Sequence changes in a minibinder against a bacterial ASCH domain-containing protein

The target was an ASCH domain-containing protein from Bacteria.

Target sequence: MSETETARSSESYWADFLSETGRAEDTPLYDVFHFDDNERDADELAALVLRGTKRATASLQCEYGDDSKRAPMPGDLSVVTTWAGAPVCIIETTAVDVTGFDDVDEDFAAAEGEGDGSLRHWREVHEAYFGRVCERLGREPSDGMPVVCERFRVVYPER

Starting minibinder sequence: RREVSGNNLFVIFYQISRAYFRIYGYSEEFKEKLRRFIKELSKVKDLEDKKELLRNFIREYFGEEVSEELFKEAVPTLQ

Structure prediction before any mutation:
């Protein structure tokens, strides 16, 4: 889908959300995003969210800042899309904690719900993914790098 | 693995239209102007050129303080 077709799809989906849930037409929208940096993972992770298996997500603190988007905060609403930009669901951020990469624990890894849900799997996947993010940003990855650990719930579709 | 940067043309559209409608009231004319602008913005490949176009569009319709706040909200959605 082109960027303009994606924007129209997200506009319609957001409008349906507001109408069907009785929310104000000027309800704040934080983000429209897909997971990961490839189609297979983006689509798979979005499906995990919709099924209720994935209840958290992670990003690097260094991706946010003065000339960048602020980090998510509790109450923020975001549209989750496929890689192609098709809306999948809307999430509400419920908690945000910043921890060092080595300090992410089993409870958060399980909430993120990727693979077998283990901390070992979480570390393998996120070391690779964050390594690619760091490369794009011109930064060196480190074991203590601050990770934005975001928990959320699906608010649309209901049920 | 949340992707922080991405194509968020709807977020830009929504944030600017919310600000306009809050200050000046609903305007289908403005909404259509904004859609045309977003379409032209999507054709620009250079990020710094996109940022400059976006800043200039916002400044055309809003006072300086509101423009800077809107630009800061919209910049993360450009790629």
């Amino acid at each position: 889908m082109s960027e303009t077709e994606t924007a129209r799809s997200s506009e319609s989906y957001w409008a349906d959300f507001l109408s069907e849930t009785g929310r104000a037409e000027d309800t704040p929208l934080y983000d429209v995003f897909h997971f990961d940096d490839n189609e297979r993972d983006a689509d798979e992770l979005a499906a995990l969210v919709l099924r209720g298996t994935k209840r958290a997500t992670a990003s690097l603190q260094c991706e946010y800042g003065d000339d960048s988007k602020r980090a998510p905060m509790p109450g923020d609403l975001s549209v989750v899309t496929t890689w192609a930009g098709a809306p999948v669901c809307i999430i509400e951020t419920t908690a945000v904690d910043v921890t060092g990469f080595d300090d992410v624990d089993e409870d958060f890894a399980a909430a993120e719900g990727e693979g077998d849900g283990s901390l070992r799997h979480w570390r393998e996947v996120h070391e690779a993914y964050f390594g690619r993010v760091c490369e794009r940003l011109g930064r060196e990855p480190s074991d203590g790098m601050p990770v934005v650990c975001e928990r959320f719930r699906v608010v649309y579709p209901e049920r | 693995r949340r992707e922080v940067s991405g194509n968020n043309l709807f977020v830009i559209f929504y944030q600017i239209s919310r600000a306009y409608f809050r200050i000046y009231g609903y305007s289908e004319e403005f909404k259509e102007k904004l859609r045309r602008f977003i379409k032209e913005l999507s054709k620009v490949k250079d990020l710094e050129d996109k940022k400059e176009l976006l800043r200039n569009f916002i400044r055309e319709y809003f006072g300086e303080e509101v423009s800077e706040e809107l630009f800061k909200e919209a910049v993360p959605t450009l790629q």

All structures and effects described here came from computational prediction, and none was confirmed by experiment.

The first candidate changed the binder by Asn8Ile and Leu9Glu, where the old residues touched target Val32 and Glu3, respectively. It was scored against the starting design, and its predicted binding was judged far worse. Neither new residue kept a steady contact, and Glu9 may have been repelled by target Glu3. The start remained the incumbent, the design that each candidate was built on and had to beat for its changes to be kept.

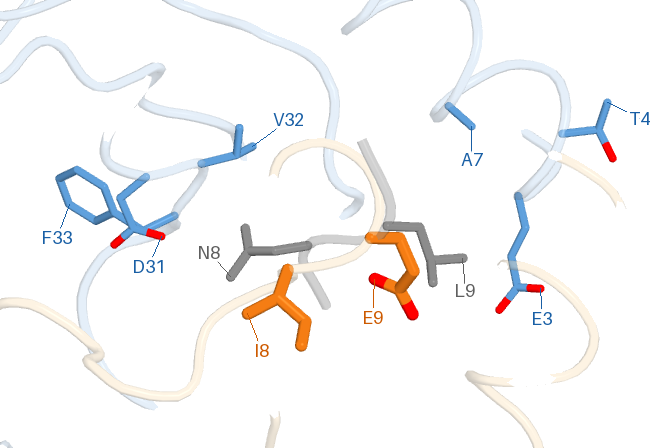
Asn8Ile and Leu9Glu near target Glu3, Asp31 and Val32, with old side chains gray, new ones orange and target residues blue. In every panel, a dashed line is a polar contact in that particular model; the text goes by what most predictions agree on, which may be fewer bonds.

The second candidate combined Arg1Pro, Glu3Asn, Ser5Gln and Tyr14Asn. Binder Arg1 had formed salt bridges with target Asp36, Asp41 and Glu114, and binder Glu3 with target Arg136. Ser5 had no steady partner, and Tyr14 lay against target Trp14, Thr27 and Leu29. With these changes in place, predicted binding was stronger, and the candidate became the incumbent. Pro1 still touched target His126 and Tyr129, Gln5 reached Arg136, and Asn3 and Asn14 hydrogen-bonded to the target backbone at Asp36 and Leu29, respectively. No change could be credited alone, but the lost salt bridges appeared dispensable.

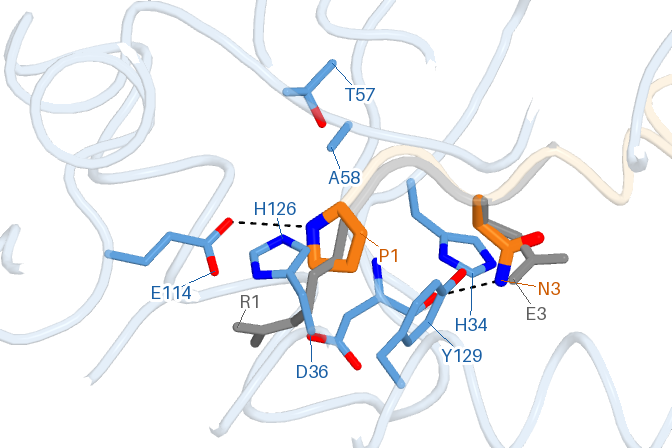
Arg1Pro and Glu3Asn with target His34, Asp36, His126 and Tyr129.

Next came Asn8Gln, Ser17Asp and Lys31Trp. Binder Asn8 had touched target Val32, Ser17 had no regular partner, and Lys31 paired with target Glu25. The variant showed sharply reduced predicted binding. It could not be placed reliably on the target, so the cause was uncertain, although trading a positive charge for a negative one probably suited this acidic surface poorly.

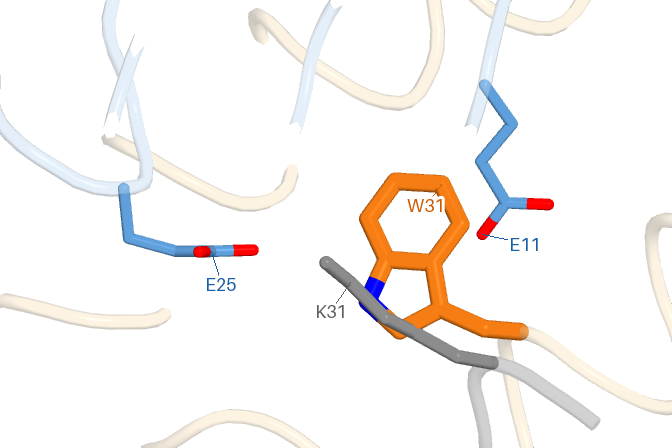
Lys31Trp, overlaid on the earlier design's pose, with target Glu11 and Glu25.

Phe10Leu, Val11Asp and Tyr26Leu altered binder residues that rested, respectively, on the target patch of Ser10, Glu11, Trp14 and Leu29, on Asp31 and Val32, and on Glu25. In our computational screen, the set was predicted to weaken binding greatly. No dependable complex emerged. One plausible cause was Asp11, which would bring a negative charge next to target Asp31.

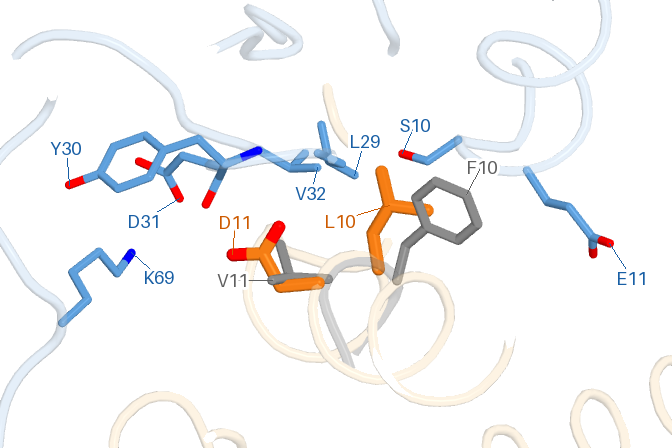
Phe10Leu and Val11Asp, overlaid on the earlier pose, with target Leu29, Asp31 and Val32.

Another candidate carried Pro1Val, Arg2Val, Val4Phe and Phe10Asp. Binder Pro1 had touched target Asp36, His126 and Tyr129, Arg2 formed salt bridges with Asp31 and Glu150, Val4 met Glu63 and Tyr64, and Phe10 covered the Leu29 patch. Its modelled binding was judged far worse than the incumbent's. The binding mode was unresolved, but removing the arginine and placing an acid near target Glu11 were both likely liabilities.

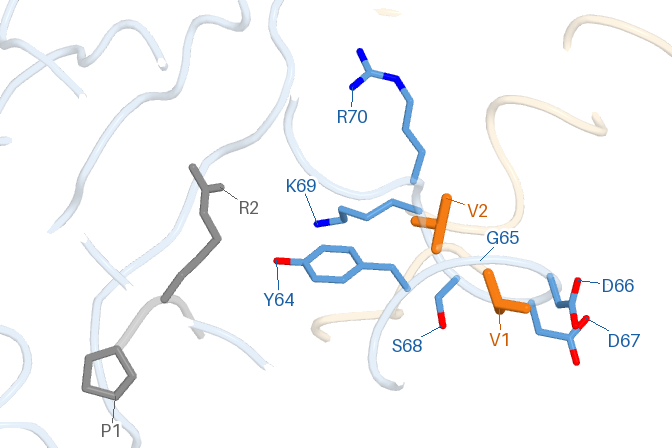
Arg2Val and Pro1Val, overlaid on the earlier pose, with target Tyr64, Asp67 and Lys69.

Phe10Trp, Asn14Tyr and Arg22Lys followed. Binder Phe10 had covered the Leu29 patch, Asn14 bonded to the backbone of target Leu29, and Arg22 grazed target Asp26. With these in place, predicted binding was much weaker. Trp10 reached further, Tyr14 regained its original contacts, and Lys22 had no steady partner. Binder Phe13 and Phe21 lost their contacts, suggesting that the larger rings shifted the first helix.

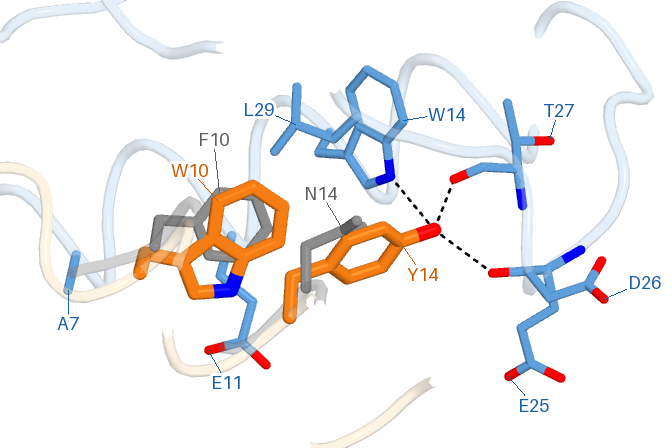
Phe10Trp and Asn14Tyr with target Glu11, Trp14, Thr27 and Leu29.

Arg2Thr, Asn14Glu and Tyr26Trp replaced the binder residues that paired with target Asp31 and Glu150, bonded to the Leu29 backbone, and leaned on Glu25. The variant showed reduced binding in the prediction. Thr2 hydrogen-bonded to target Thr57 but could not form the salt bridges, Glu14 lost the backbone bond, and Trp26 still touched Glu25. The missing polar interactions were the likeliest explanation.

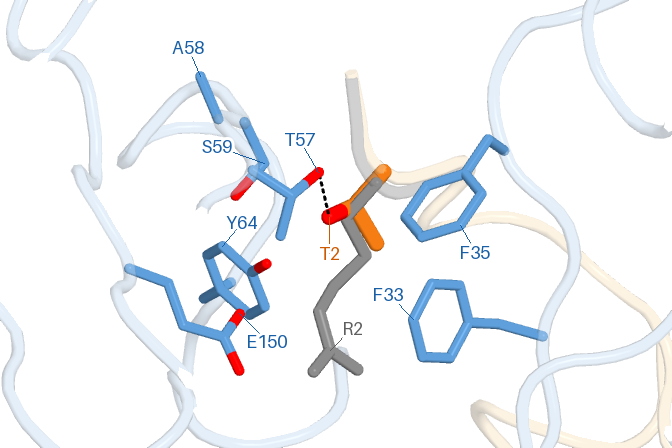
Arg2Thr with target Phe33, Thr57, Ala58 and Glu150.

Phe10Trp and Asn14Tyr, at the binder positions flanking target Leu29, were then combined with Tyr26Val, where the tyrosine had touched target Glu25. The screen predicted that this would weaken binding. Both rings again met target Trp14, but Val26 made no steady contact, and binder Val11, Phe13 and Phe21 each lost a partner. The recurrence suggested that this pair of rings fitted poorly.

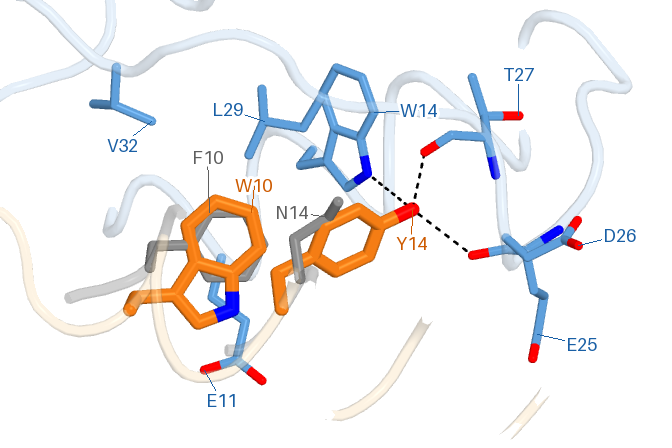
Phe10Trp and Asn14Tyr with target Trp14, Glu25, Leu29 and Val32.

The next candidate contained Pro1Arg, Val4Pro, Asn14Gln and Phe21Leu. The old residues had touched, in order, the target's Asp36, His126 and Tyr129; Glu63 and Tyr64; Leu29; and Glu25 and Asp26. Against the incumbent, its predicted binding was judged far worse. Arg1 recovered salt bridges and Pro4 kept the valine's partners, but Gln14 lost its hydrogen bond and Leu21 lost Asp26. Binder Asn3 also lost its backbone pairing with target His34, perhaps because the adjacent proline constrained the chain.

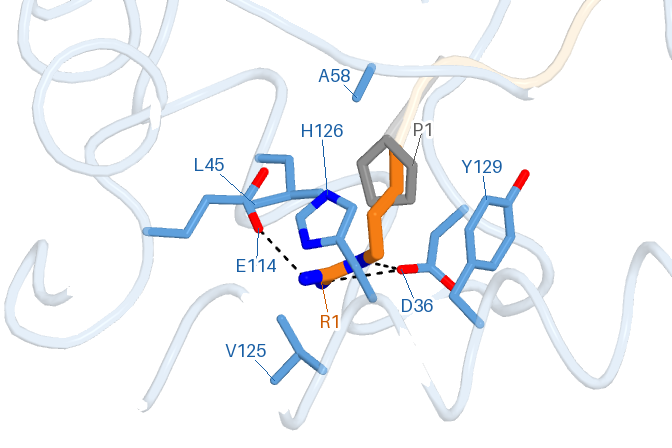
Pro1Arg with target Asp36, Glu114, His126 and Tyr129.

Asn8Tyr, Arg18His and Lys31Leu were tested together. Binder Asn8 had touched target Val32, Arg18 bonded to the Asp26 backbone and lay against Pro28, and Lys31 paired with Glu25. With these changes, binding was expected to be much weaker. Tyr8 only brushed target Glu3, His18 merely touched Asp26, and Leu31 had no steady partner. Losing long, positive side chains probably loosened the hold on this acidic target loop.

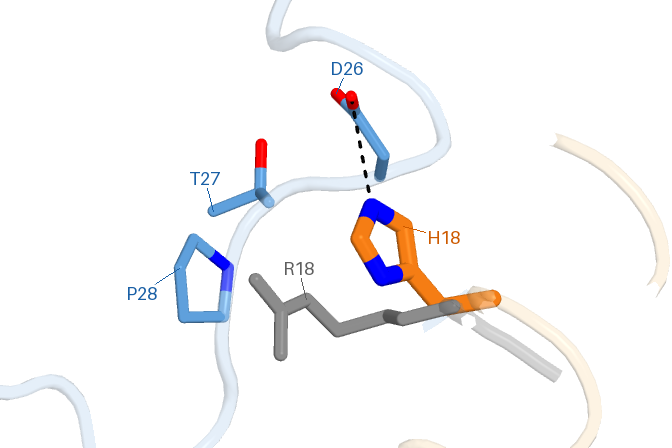
Arg18His with target Asp26, Thr27 and Pro28.

Val11Phe, Phe13Arg and Arg18Val all lay in the binder's first helix, where the old residues met target Asp31 and Val32, Glu11, and Asp26 and Pro28, respectively. The variant showed greatly reduced modelled binding. Its position on the target was too uncertain for contacts to be assigned. Crowding at position 11 or loss of the arginine's hydrogen bond could have contributed.

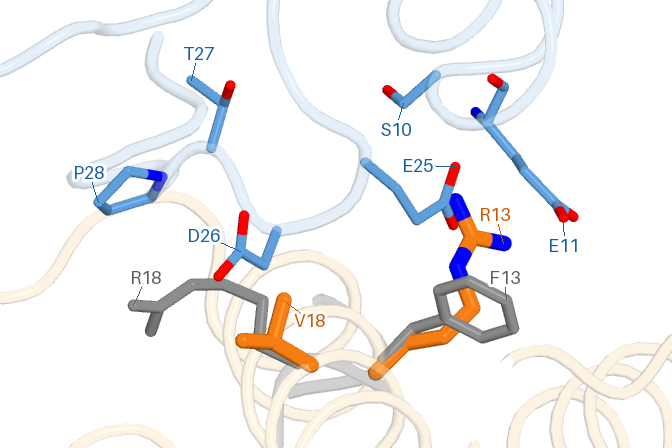
Arg18Val and Phe13Arg, overlaid on the earlier pose, with target Glu11, Asp26 and Pro28.

Pro1Tyr, Gln5Tyr, Phe10Ser and Phe21Tyr changed binder residues touching, respectively, the target site around Tyr129, Arg136, the Leu29 patch, and Glu25 and Asp26. In the screen, they were predicted to weaken binding severely. No trustworthy arrangement was obtained, although a small polar serine would plausibly leave the Leu29 patch uncovered.

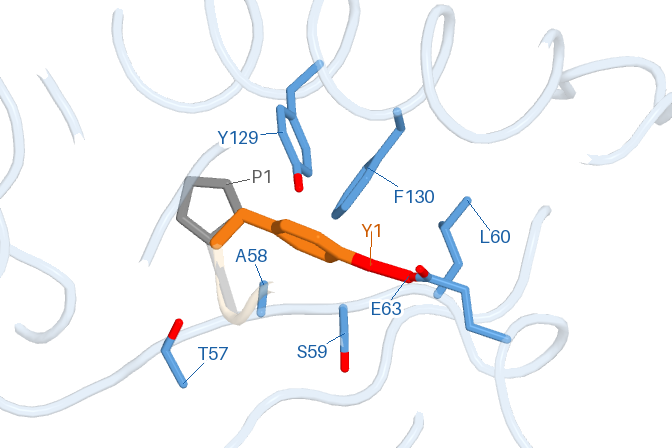
Pro1Tyr with target Thr57, Ala58, Tyr129 and Phe130.

Phe10Leu was next joined by Pro76Gly and Thr77Tyr. Binder Phe10 had covered the Leu29 patch, Pro76 touched target Ser68, and Thr77 lacked a steady partner. The candidate's predicted binding was judged better, and it became the incumbent. Leu10 retained target Ser10, Glu11 and Leu29, while Gly76 skimmed the surface. Tyr77 hydrogen-bonded to the backbone of target Tyr30 and lay against Lys69, and binder Asn8 gained a hydrogen bond to target Asp31. The tyrosine may have supplied a new anchor, though its effect was not isolated.

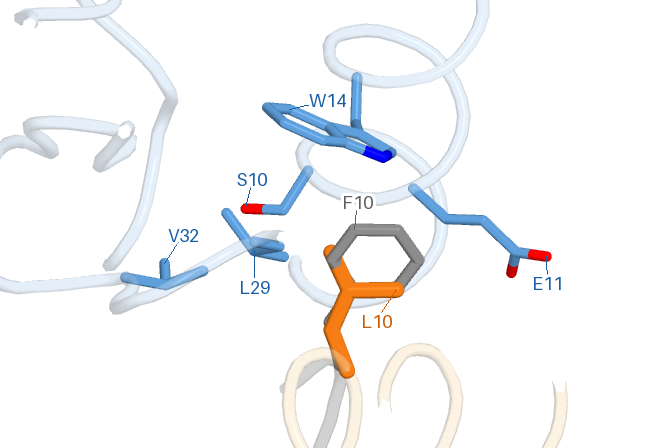
Phe10Leu with target Ser10, Glu11, Trp14 and Leu29.

Asn14Ser and Lys31Leu followed. Binder Asn14 now bonded to the target backbone at both Thr27 and Leu29, and Lys31 still paired with Glu25. With both changes in place, predicted binding was weaker than for the incumbent. Ser14 only touched Leu29, apparently too short for those hydrogen bonds, and the uncharged Leu31 lost the salt bridge.

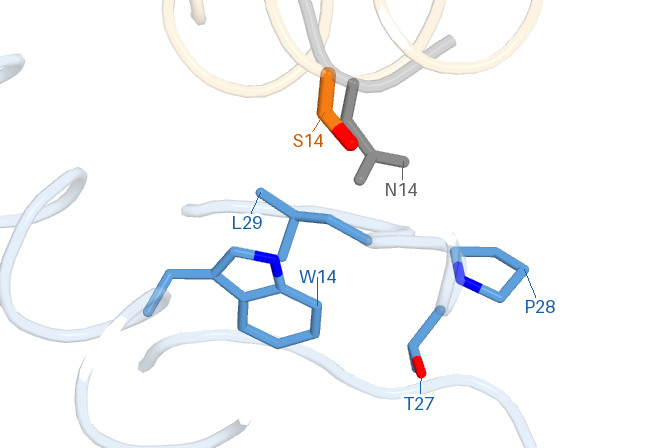
Asn14Ser with target Thr27, Pro28 and Leu29.

A further candidate carried Asn3Glu, Asn14Tyr, Tyr26Glu and Tyr77Asn. The old residues had bonded to the target backbone at Asp36 (Asn3), Thr27 and Leu29 (Asn14) and Tyr30 (Tyr77), while Tyr26 touched target Glu25. The variant showed far poorer predicted binding. These backbone bonds disappeared, although binder Glu3 gained a hydrogen bond to target Tyr129. Binder Glu26 sat close to target Glu25, probably adding repulsion.

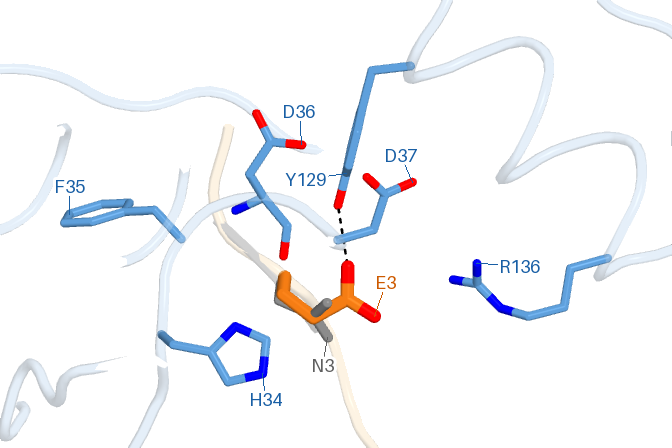
Asn3Glu with target His34, Asp36, Tyr129 and Arg136.

Pro1Tyr, Asn8Lys and Asn14Phe replaced binder residues that touched the site around target Tyr129, hydrogen-bonded to Asp31 and Val32, and bonded to the Thr27 and Leu29 backbone. Our screen predicted that they would weaken binding. Tyr1 made broader contact, and Lys8 formed a salt bridge with target Asp31 but approached the like-charged Lys69. Phe14 lay against target Trp14 without hydrogen bonding. The added contact apparently did not compensate for the asparagines.

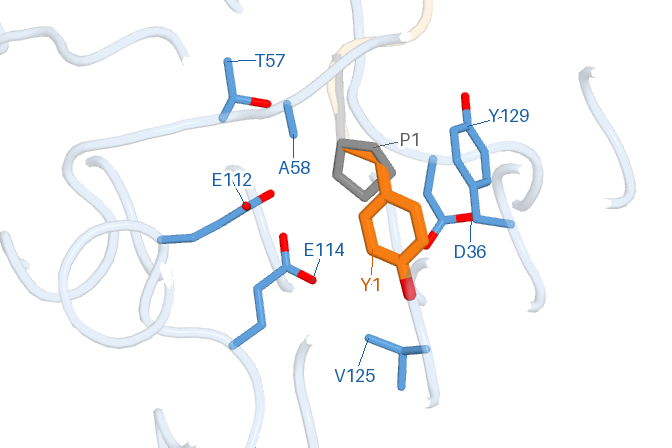
Pro1Tyr with target Asp36, Glu114, Val125 and Tyr129.

Arg2Gln, Arg18Lys, Tyr26Trp and Arg35Glu were then combined. Binder Arg2 had paired with target Asp31 and Glu150, Arg18 bonded to the Asp26 backbone, Tyr26 touched Glu25, and Arg35 paired with Glu11. Predicted binding was judged far worse. Trp26 kept its contact, but Gln2 lost the salt bridges, Lys18 lost the hydrogen bond, and binder Glu35 faced target Glu11. Poorer charge complementarity was the likely cause.

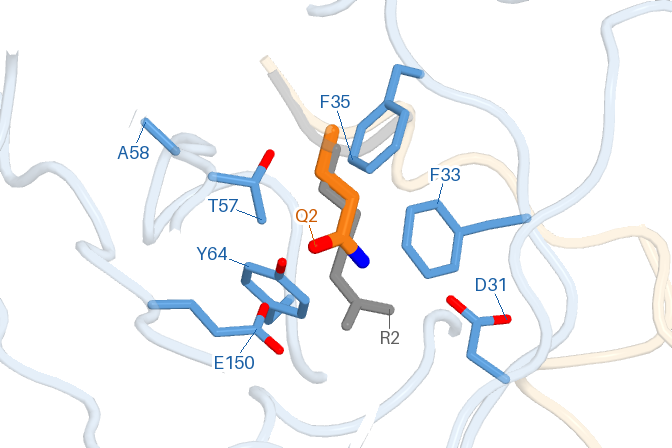
Arg2Gln with target Asp31, Phe33, Thr57 and Glu150.

Val4Thr and Asn7Asp altered the binder's N-terminal loop, where Val4 touched target Glu63, Tyr64 and Lys69 and Asn7 had no steady partner. With these in place, predicted binding was stronger, and the candidate became the incumbent. Thr4 stayed against Glu63 and Tyr64 and added a hydrogen bond to Glu63, while binder Pro1 shifted toward target Ala58 and Phe130. A hydroxyl on a valine-sized side chain plausibly suited this site, although Asp7, still without a partner, may have acted indirectly.

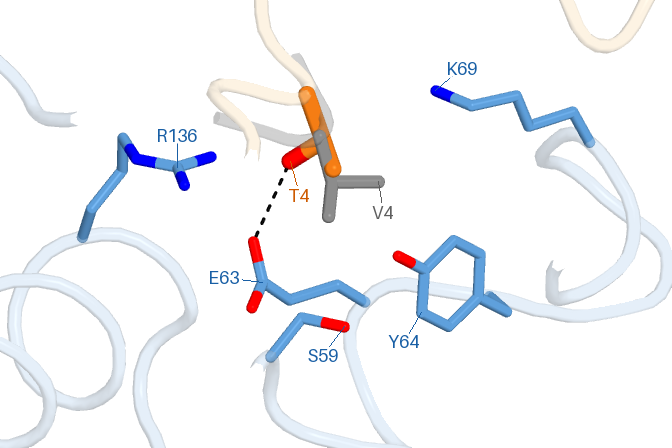
Val4Thr with target Glu63, Tyr64 and Lys69.

Gln5His and Tyr77Met replaced the binder residues that touched target Arg136 and bonded to the Tyr30 backbone. The variant showed reduced predicted binding. His5 gained a hydrogen bond to Arg136, while Met77 kept contact with target Lys69 but lost the bond to Tyr30. The missing tyrosine hydroxyl may have outweighed the gain.

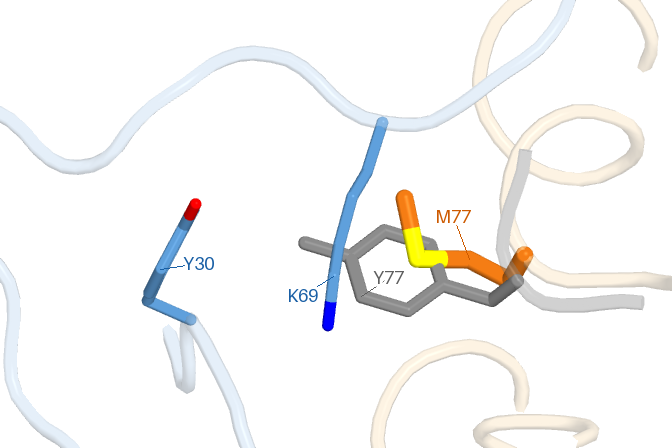
Tyr77Met with target Tyr30 and Lys69.

The best design overall was therefore the Val4Thr and Asn7Asp candidate, which also carried Arg1Pro, Glu3Asn, Ser5Gln, Phe10Leu, Tyr14Asn, Pro76Gly and Thr77Tyr. Its interface was modelled with confidence, and its predicted binding was far better than that of the start.

Final minibinder sequence: PRNTQGDNLLVIFNQISRAYFRIYGYSEEFKEKLRRFIKELSKVKDLEDKKELLRNFIREYFGEEVSEELFKEAVGYLQ

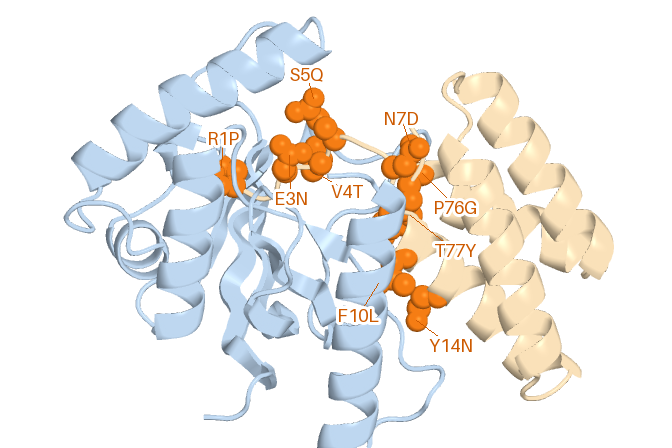
The final complex, with the target pale blue, the binder pale orange and side chains that differ from the start as orange spheres.

The predictions favored a binder that met this target's acidic surface with positive charge and its exposed backbone with hydrogen bonds, although changes always came in groups, leaving individual roles inferred. Binder Arg2 paired with target Asp31 and Glu150, Lys31 with Glu25, and Arg35 with Glu11, while Arg18 held the Asp26 backbone. Asparagine was favored at binder positions 3, 8 and 14, bonding to the target backbone at Asp36, Val32, and Thr27 and Leu29, respectively. Tyr77 did the same at target Tyr30.

Elsewhere, the predictions favored modest side chains: proline at binder position 1 against target His126 and Tyr129, threonine at 4 beside Glu63, and leucine and valine at 10 and 11 around Leu29. They disfavored candidates that put acids at binder positions 10, 11, 26 or 35, removed the paired basic residues, or replaced Asn14, even when larger aromatic rings offered more contact.